Side-chain replacements in a minibinder against a DUF309 protein

The target was a DUF309 domain-containing protein from Rhizobiaceae, possibly represented by a single domain. Its binding site was mainly helical, with exposed hydrophobic side chains, several charged residues and adjoining loops. The binder had 69 residues. All structures and binding outcomes described here were computed, and none was measured.

Target sequence: MRSKPVSETARAQAAYRAAYEWPLPPEPYLPGLTKRPDSSDDVHRVAALAPDPTDPNAWRENAAYLAGFRLYNAGFGWEAHEVWEPVWMHAPPHGAERYLLQGLIQLANARLKFAMKRDRAGGRLVGIAAGLLELADYAARGEDVMGVDLPTLLGDTRLASDMPGRTPELHYNA

Starting binder sequence: DDRLEALLRNPILLFEALLGAGNPEVVQEIARYLKERDEDVYEQFADAIEQGDKSEAIDIVLDFMERQQ

Co-folded model of the target and the binder:
């Protein structure tokens, strides 16, 4: 048996468990409104798993990247930002992956601001995210980036920017 | 300074400056710029940084720069 295909599957399964198989925090962190999470909690532990450098071809094996989708879709915008931030920092500069990751972070920030009843700030962040996703899509020439269908996400983000308090749901093609 | 103000008006550059290379001198430079012009804005910015609300820190700067125009 070739070890590479089996090793990739095993690493992807381990990353999924690391991203999904722990209890979500009891509530999202809303700065100034809730208690700031302990820097030793599961979210920060998972963020620390982010590889350096970020390998965009091995995104299925990146627990921090996967956890960001879980956290974002569950309403944990601040926490999604926290796990995605090292993934973004470790990504190659000036490329589709860097633009995508910042766009995802800004959507997480928008969701955070809407949860804090800061609709104007949230709306601005959705608009910034749409611009970043457009840059990512242009740089990727319409190809998927790290499992994300950029044309679909860009379209959803643009629609959301026209609706008060709206953010897109996020998906990756597992 | 014109270079600093151009950075503070660009959301992508501001995000990179505050969160990217982790250069504390840039954060201090932004804080000093704000404090010299509006103490209340500076205090809001410093509080956002302390609370780990990075998106709020960015929003505070962008709002302030829009008002300067």
């Amino acid at each position: 048996m070739r070890s590479k295909p089996v090793s990739e599957t095993a690493r992807a399964q381990a990353a999924y468990r690391a991203a999904y198989e722990w209890p979500l925090p009891p509530e999202p962190y809303l700065p100034g409104l809730t208690k700031r999470p302990d820097s030793s909690d599961d979210v920060h532990r998972v963020a620390a798993l982010a590889p350096d450098p970020t390998d965009p071809n091995a995104w299925r094996e990146n627990a921090a990247y996967l956890a960001g989708f879980r956290l974002y879709n569950a309403g944990f915008g601040w926490e999604a930002h926290e796990v995605w931030e090292p993934v973004w920092m470790h990504a190659p500069p000036h490329g589709a992956e860097r633009y995508l990751l910042q766009g995802l972070i800004q959507l997480a920030n928008a969701r955070l601001k809407f949860a804090m009843k800061r609709d104007r700030a949230g709306g601005r962040l959705v608009g910034i995210a749409a611009g970043l996703l457009e840059l990512a899509d242009y740089a990727a020439r319409g190809e998927d980036v790290m499992g994300v269908d950029l044309p679909t996400l860009l379209g959803d983000t643009r629609l959301a920017s026209d609706m008060p308090g709206r953010t897109p749901e996020l998906h990756y093609n597992a | 300074d014109d270079r600093l103000e151009a950075l503070l008006r660009n959301p992508i550059l501001l995000f990179e400056a505050l969160l990217g290379a982790g250069n504390p001198e840039v954060v201090q430079e932004i804080a000093r710029y704000l404090k010299e012009r509006d103490e209340d804005v500076y205090e809001q910015f410093a509080d956002a940084i302390e609370q780990g609300d990075k998106s709020e820190a960015i929003d505070i700067v962008l709002d302030f720069m829009e008002r300067q125009q």

In the starting model, the binder's second helix laid Pro11, Ile12, Phe15 and Leu19 against a target surface that included Trp88, Ile105, Ile128 and Leu132. Its fifth helix faced the target's His81, Asn109, Lys113 and Arg124. Each candidate was made from the running best, initially this design, and compared with it.

Changing alanine 21 to proline, in a binder loop, was predicted to strengthen binding. Alanine had made no steady contact, whereas proline packed against the target's Met89. Its ring may have both supplied hydrophobic surface and stiffened the loop. This candidate became the running best.

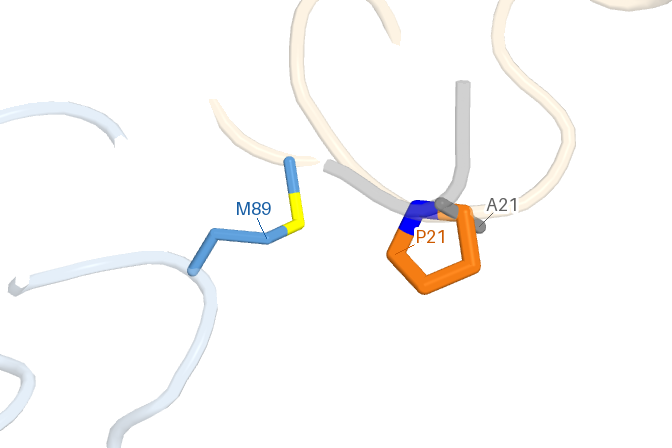
Alanine 21 to proline beside Met89, with the old side chain gray, the new one orange and target residues blue. In every panel, a dashed line is a polar contact in that particular model; the description keeps to bonds found in a majority of the models.

Replacing proline 21 with methionine ranked lower. The longer, flexible side chain only grazed the target's Glu85 and Met89, suggesting that a compact ring suited this spot better. Proline stayed.

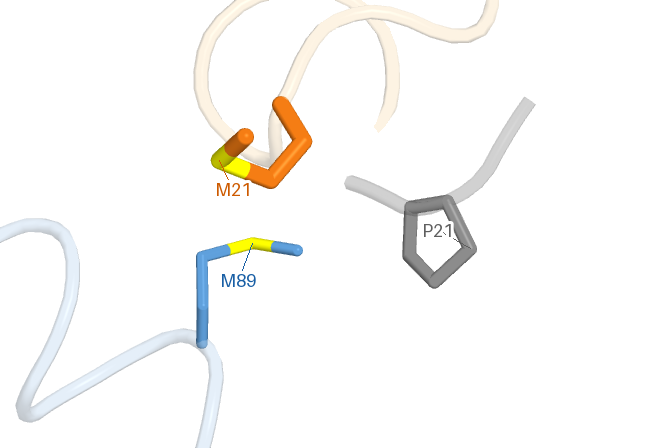
Proline 21 to methionine near target Met89, with the old binder laid onto the new pose.

Glutamate 16 to phenylalanine, in the second helix, was predicted to weaken binding greatly. Glutamate had packed on the target's Trp88 and formed a salt bridge with Arg98. Phenylalanine lay against Trp88 and Gln102 but could not pair with the arginine. The binder's Lys54 and Ser55 also lost polar links to Glu82 and Lys113, respectively, and the replacement was dropped.

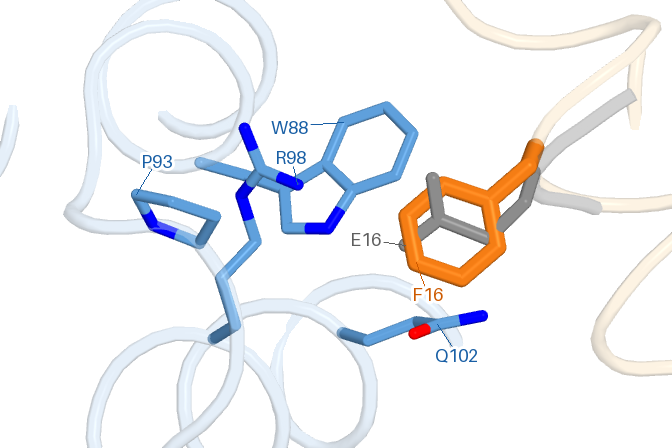
Glutamate 16 to phenylalanine with target Trp88, Arg98 and Gln102.

The neighboring replacement, phenylalanine 15 to tyrosine, ranked lower. Phenylalanine had contacted the target's Trp88, Gln102, Ile105 and Gln106, while tyrosine kept only Ile105 and Gln106. The hydrogen bond from binder Ser55 to Lys113 also disappeared. The added hydroxyl probably fitted poorly in this enclosed space, and phenylalanine was retained.

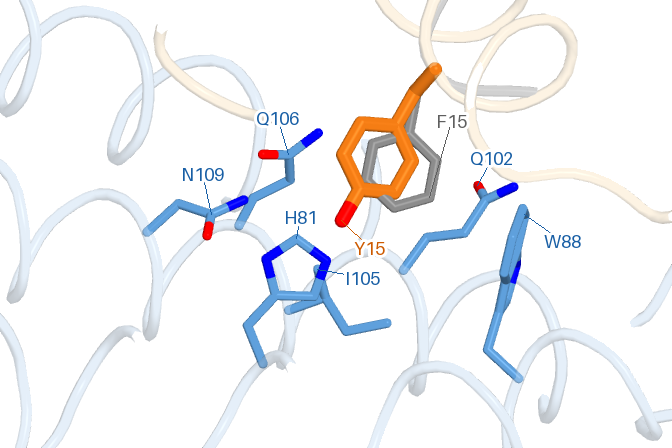
Phenylalanine 15 to tyrosine among target Trp88, Gln102, Ile105 and Gln106.

In the fifth helix, serine 55 to lysine ranked far lower. Serine had packed on the target's Asn109 and hydrogen-bonded to Lys113. With lysine, the binder could not be placed reliably, so new contacts were unknown. A long, positive side chain near Lys113 was a plausible liability.

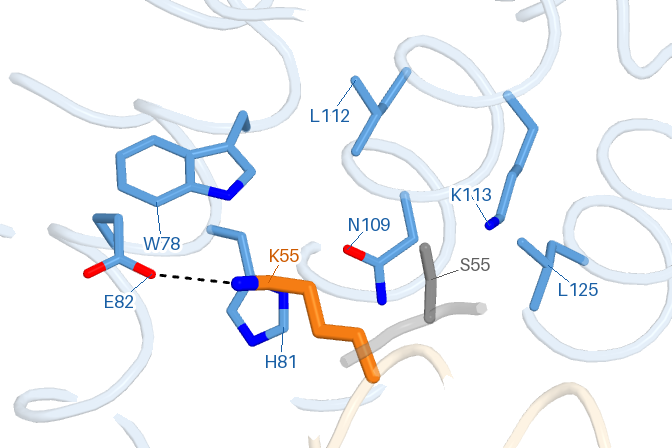
Serine 55 to lysine near target His81, Asn109 and Lys113.

A candidate combining leucine 18 to isoleucine with leucine 62 to glutamine was predicted to bind much more weakly. Position 18, in the second helix, made no steady target contact in either form. In the fifth helix, Leu62 had rested on the target's Arg124, whereas glutamine merely brushed Arg124 and Ile128. Lost hydrophobic packing may have contributed, but an effect of Ile18 on the binder's fold could not be excluded.

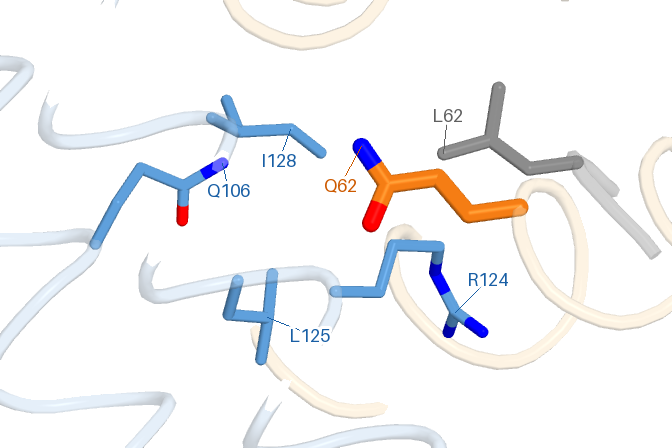
Leucine 62 to glutamine beside target Arg124 and Ile128.

Serine 55 to phenylalanine, together with aspartate 59 to serine, ranked far lower. Asp59, also in the fifth helix, had packed on the target's Ala121 and held Arg124 through a salt bridge and a backbone hydrogen bond. The candidate had no dependable binding mode. Crowding at 55, loss of charge at 59, or both could have been responsible.

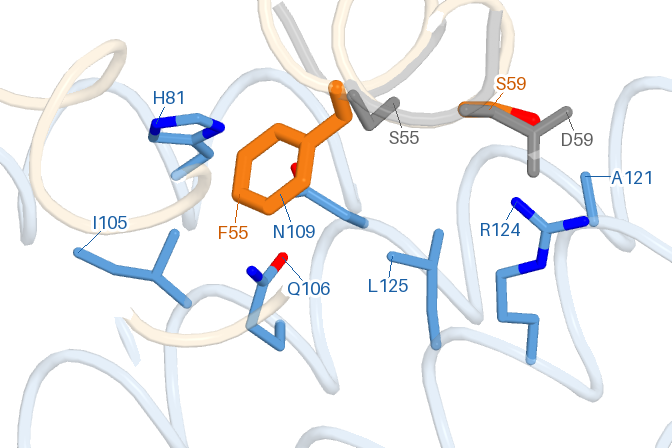
Serine 55 to phenylalanine and aspartate 59 to serine, laid onto the earlier design's pose, near target Asn109, Ala121 and Arg124.

Pairing glutamate 16 to isoleucine with proline 21 to leucine also ranked far lower. It removed both the charge that had engaged the target's Arg98 and the ring that had rested on Met89. The modelled complex was too uncertain to interpret, and the effects of the two replacements could not be separated.

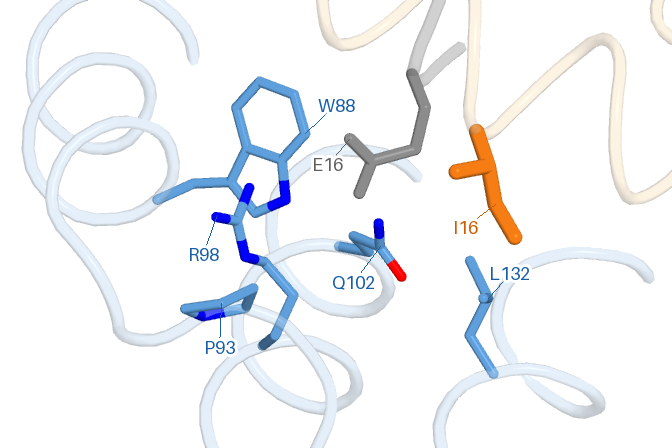
Glutamate 16 to isoleucine near target Trp88, Arg98 and Gln102.

Serine 55 to aspartate was predicted to weaken binding sharply. Although a negative charge might have seemed a match for the target's Lys113, no trustworthy arrangement emerged to succeed serine's contacts. Given the lysine result, the site appeared to disfavor either charge, perhaps because of the cost of burying it.

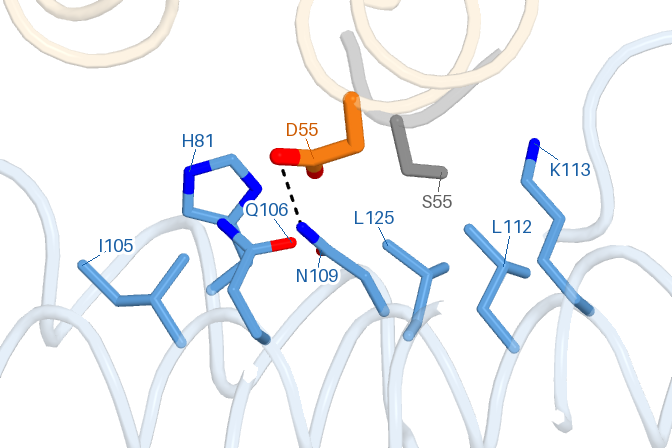
Serine 55 to aspartate near target His81, Asn109 and Lys113.

Glutamate 16 to methionine ranked far below the running best. Methionine preserved packing on the target's Trp88, and binder Leu19 gained contact with His81. However, the salt bridge to Arg98 was lost, as was that between binder Lys54 and Glu82. Every hydrophobic residue tried at 16 had fared badly, pointing to a need for the negative charge.

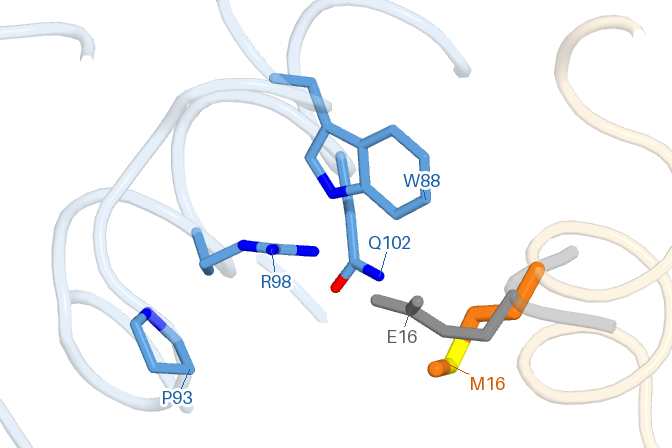
Glutamate 16 to methionine with target Trp88 and Arg98.

With serine 55 changed to leucine, the design ranked higher. Leucine gave up the hydrogen bond to the target's Lys113 but packed on His81 as well as Asn109, and binder Asp59 came to rest against Lys113. The binder's Glu50 and Gln51 lost hydrogen bonds to the target loop bearing Tyr29, Gly32 and Arg36. Filling the space with a medium-sized nonpolar group apparently outweighed these losses, and Leu55 joined Pro21 in the running best.

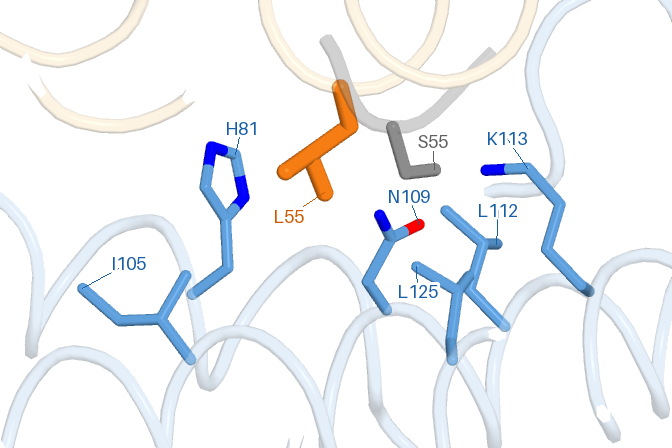
Serine 55 to leucine with target His81, Asn109 and Lys113.

Leucine 55 to tyrosine was predicted to weaken binding substantially. Tyrosine kept the contacts with the target's His81 and Asn109 and reached Ile105, while binder Glu56 gained a salt bridge with Lys113. Binder Leu62, however, lost its packing on Arg124. The contacts did not fully explain so large a decline, though the bulky ring may have displaced the helix. Leucine remained.

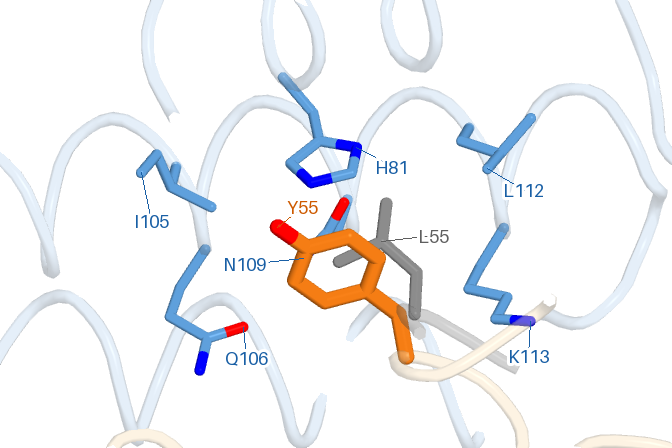
Leucine 55 to tyrosine among target His81, Ile105 and Asn109.

Exchanging aspartate 59 for tyrosine ranked far lower. Aspartate had packed on the target's Lys113 and formed a salt bridge with Arg124, and the tyrosine candidate could not be positioned with confidence. A large neutral ring probably suited this positively charged patch poorly.

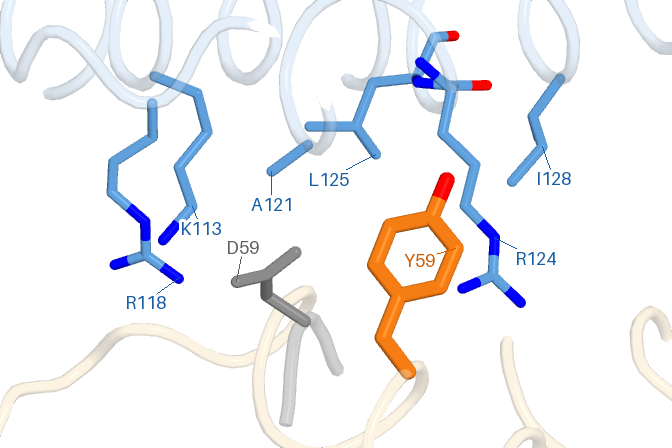
Aspartate 59 to tyrosine near target Lys113, Arg118 and Arg124.

One position earlier in the helix, isoleucine 58 to tyrosine was predicted to strengthen binding. Isoleucine had scarcely reached the target's Gln106, whereas the longer tyrosine both packed against it and hydrogen-bonded to it. Binder Asp59 traded its salt bridge with Arg124 for one with Lys113 and gained a hydrogen bond to Asn109. Tyr58 was carried forward.

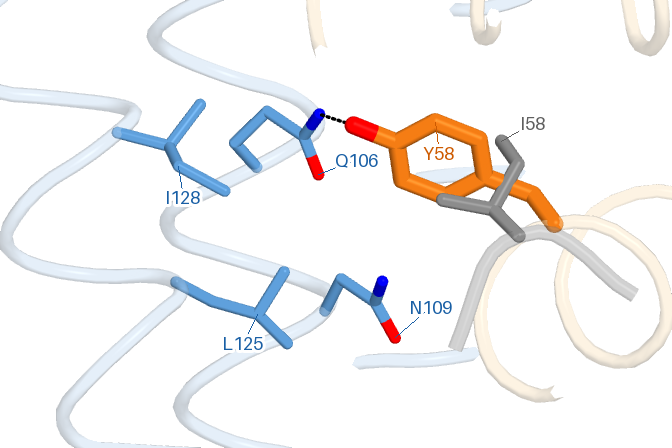
Isoleucine 58 to tyrosine beside target Gln106 and Asn109.

The combination of tyrosine 33 to histidine and aspartate 53 to glutamate ranked higher. Position 33, in the third helix, had no steady target contact before or after. In the loop preceding the fifth helix, Glu53 kept aspartate's salt bridge with the target's Arg36, hydrogen-bonded to Tyr29 and packed on Tyr29 and Pro31. Binder Glu56 gained packing on Pro31 and a salt bridge with Lys113. Both replacements entered the running best, though neither could be credited alone.

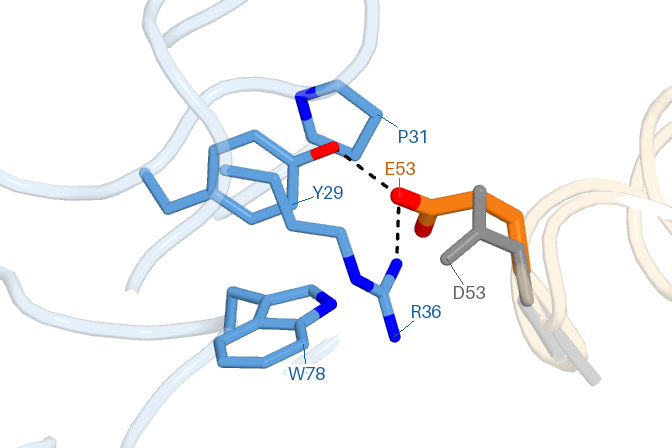
Aspartate 53 to glutamate with target Tyr29, Pro31 and Arg36.

Glutamate 53 to alanine left predicted binding essentially unchanged. Alanine made no steady target contact, and binder Glu56 lost its salt bridges with Lys113 and Arg118, while binder Asp63 gained one with Arg118. The contacts of Glu53 therefore seemed dispensable, leaving the preceding gain unexplained. The running best kept glutamate.

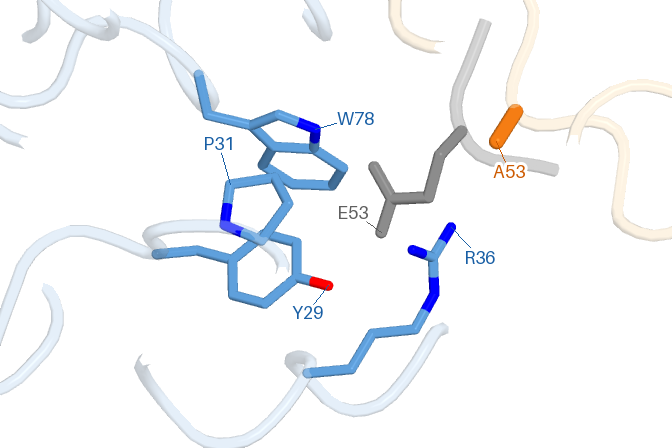
Glutamate 53 to alanine with target Tyr29, Pro31 and Arg36.

The best design overall carried Pro21, His33, Glu53, Leu55 and Tyr58. It ranked far higher than the start, and its interface was predicted with confidence, although Pro21 no longer showed steady packing on the target's Met89.

Final binder sequence: DDRLEALLRNPILLFEALLGPGNPEVVQEIARHLKERDEDVYEQFADAIEQGEKLEAYDIVLDFMERQQ

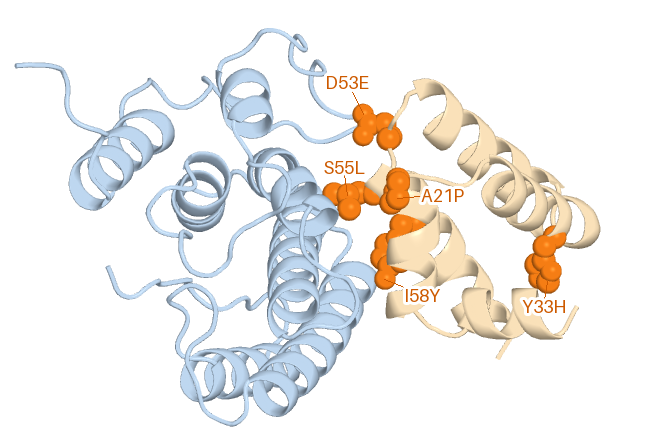
The whole final complex, with the target pale blue, the binder pale orange and side chains that differ from the start as orange spheres.

The predictions favored a binder that gripped this target with two helices. On the second helix, phenylalanine at 15 lay among the target's Trp88, Gln102, Ile105 and Gln106, and glutamate at 16 paired with Arg98. The binder's Pro11, Ile12 and Leu19 added nonpolar packing but were not varied, and proline was preferred in the loop at 21. On the fifth helix, the predictions favored leucine at 55 against the target's His81 and Asn109, tyrosine at 58 to reach Gln106, aspartate at 59 beside Lys113 and, less certainly, leucine at 62 on Arg124. The binder's Glu56, Asp63 and Glu66 complemented the surrounding positive charges, while position 53 tolerated alanine. The changes to avoid were a hydroxyl on the ring at 15, hydrophobic residues at 16, methionine at 21, charged or aromatic residues at 55, and tyrosine in place of the acid at 59.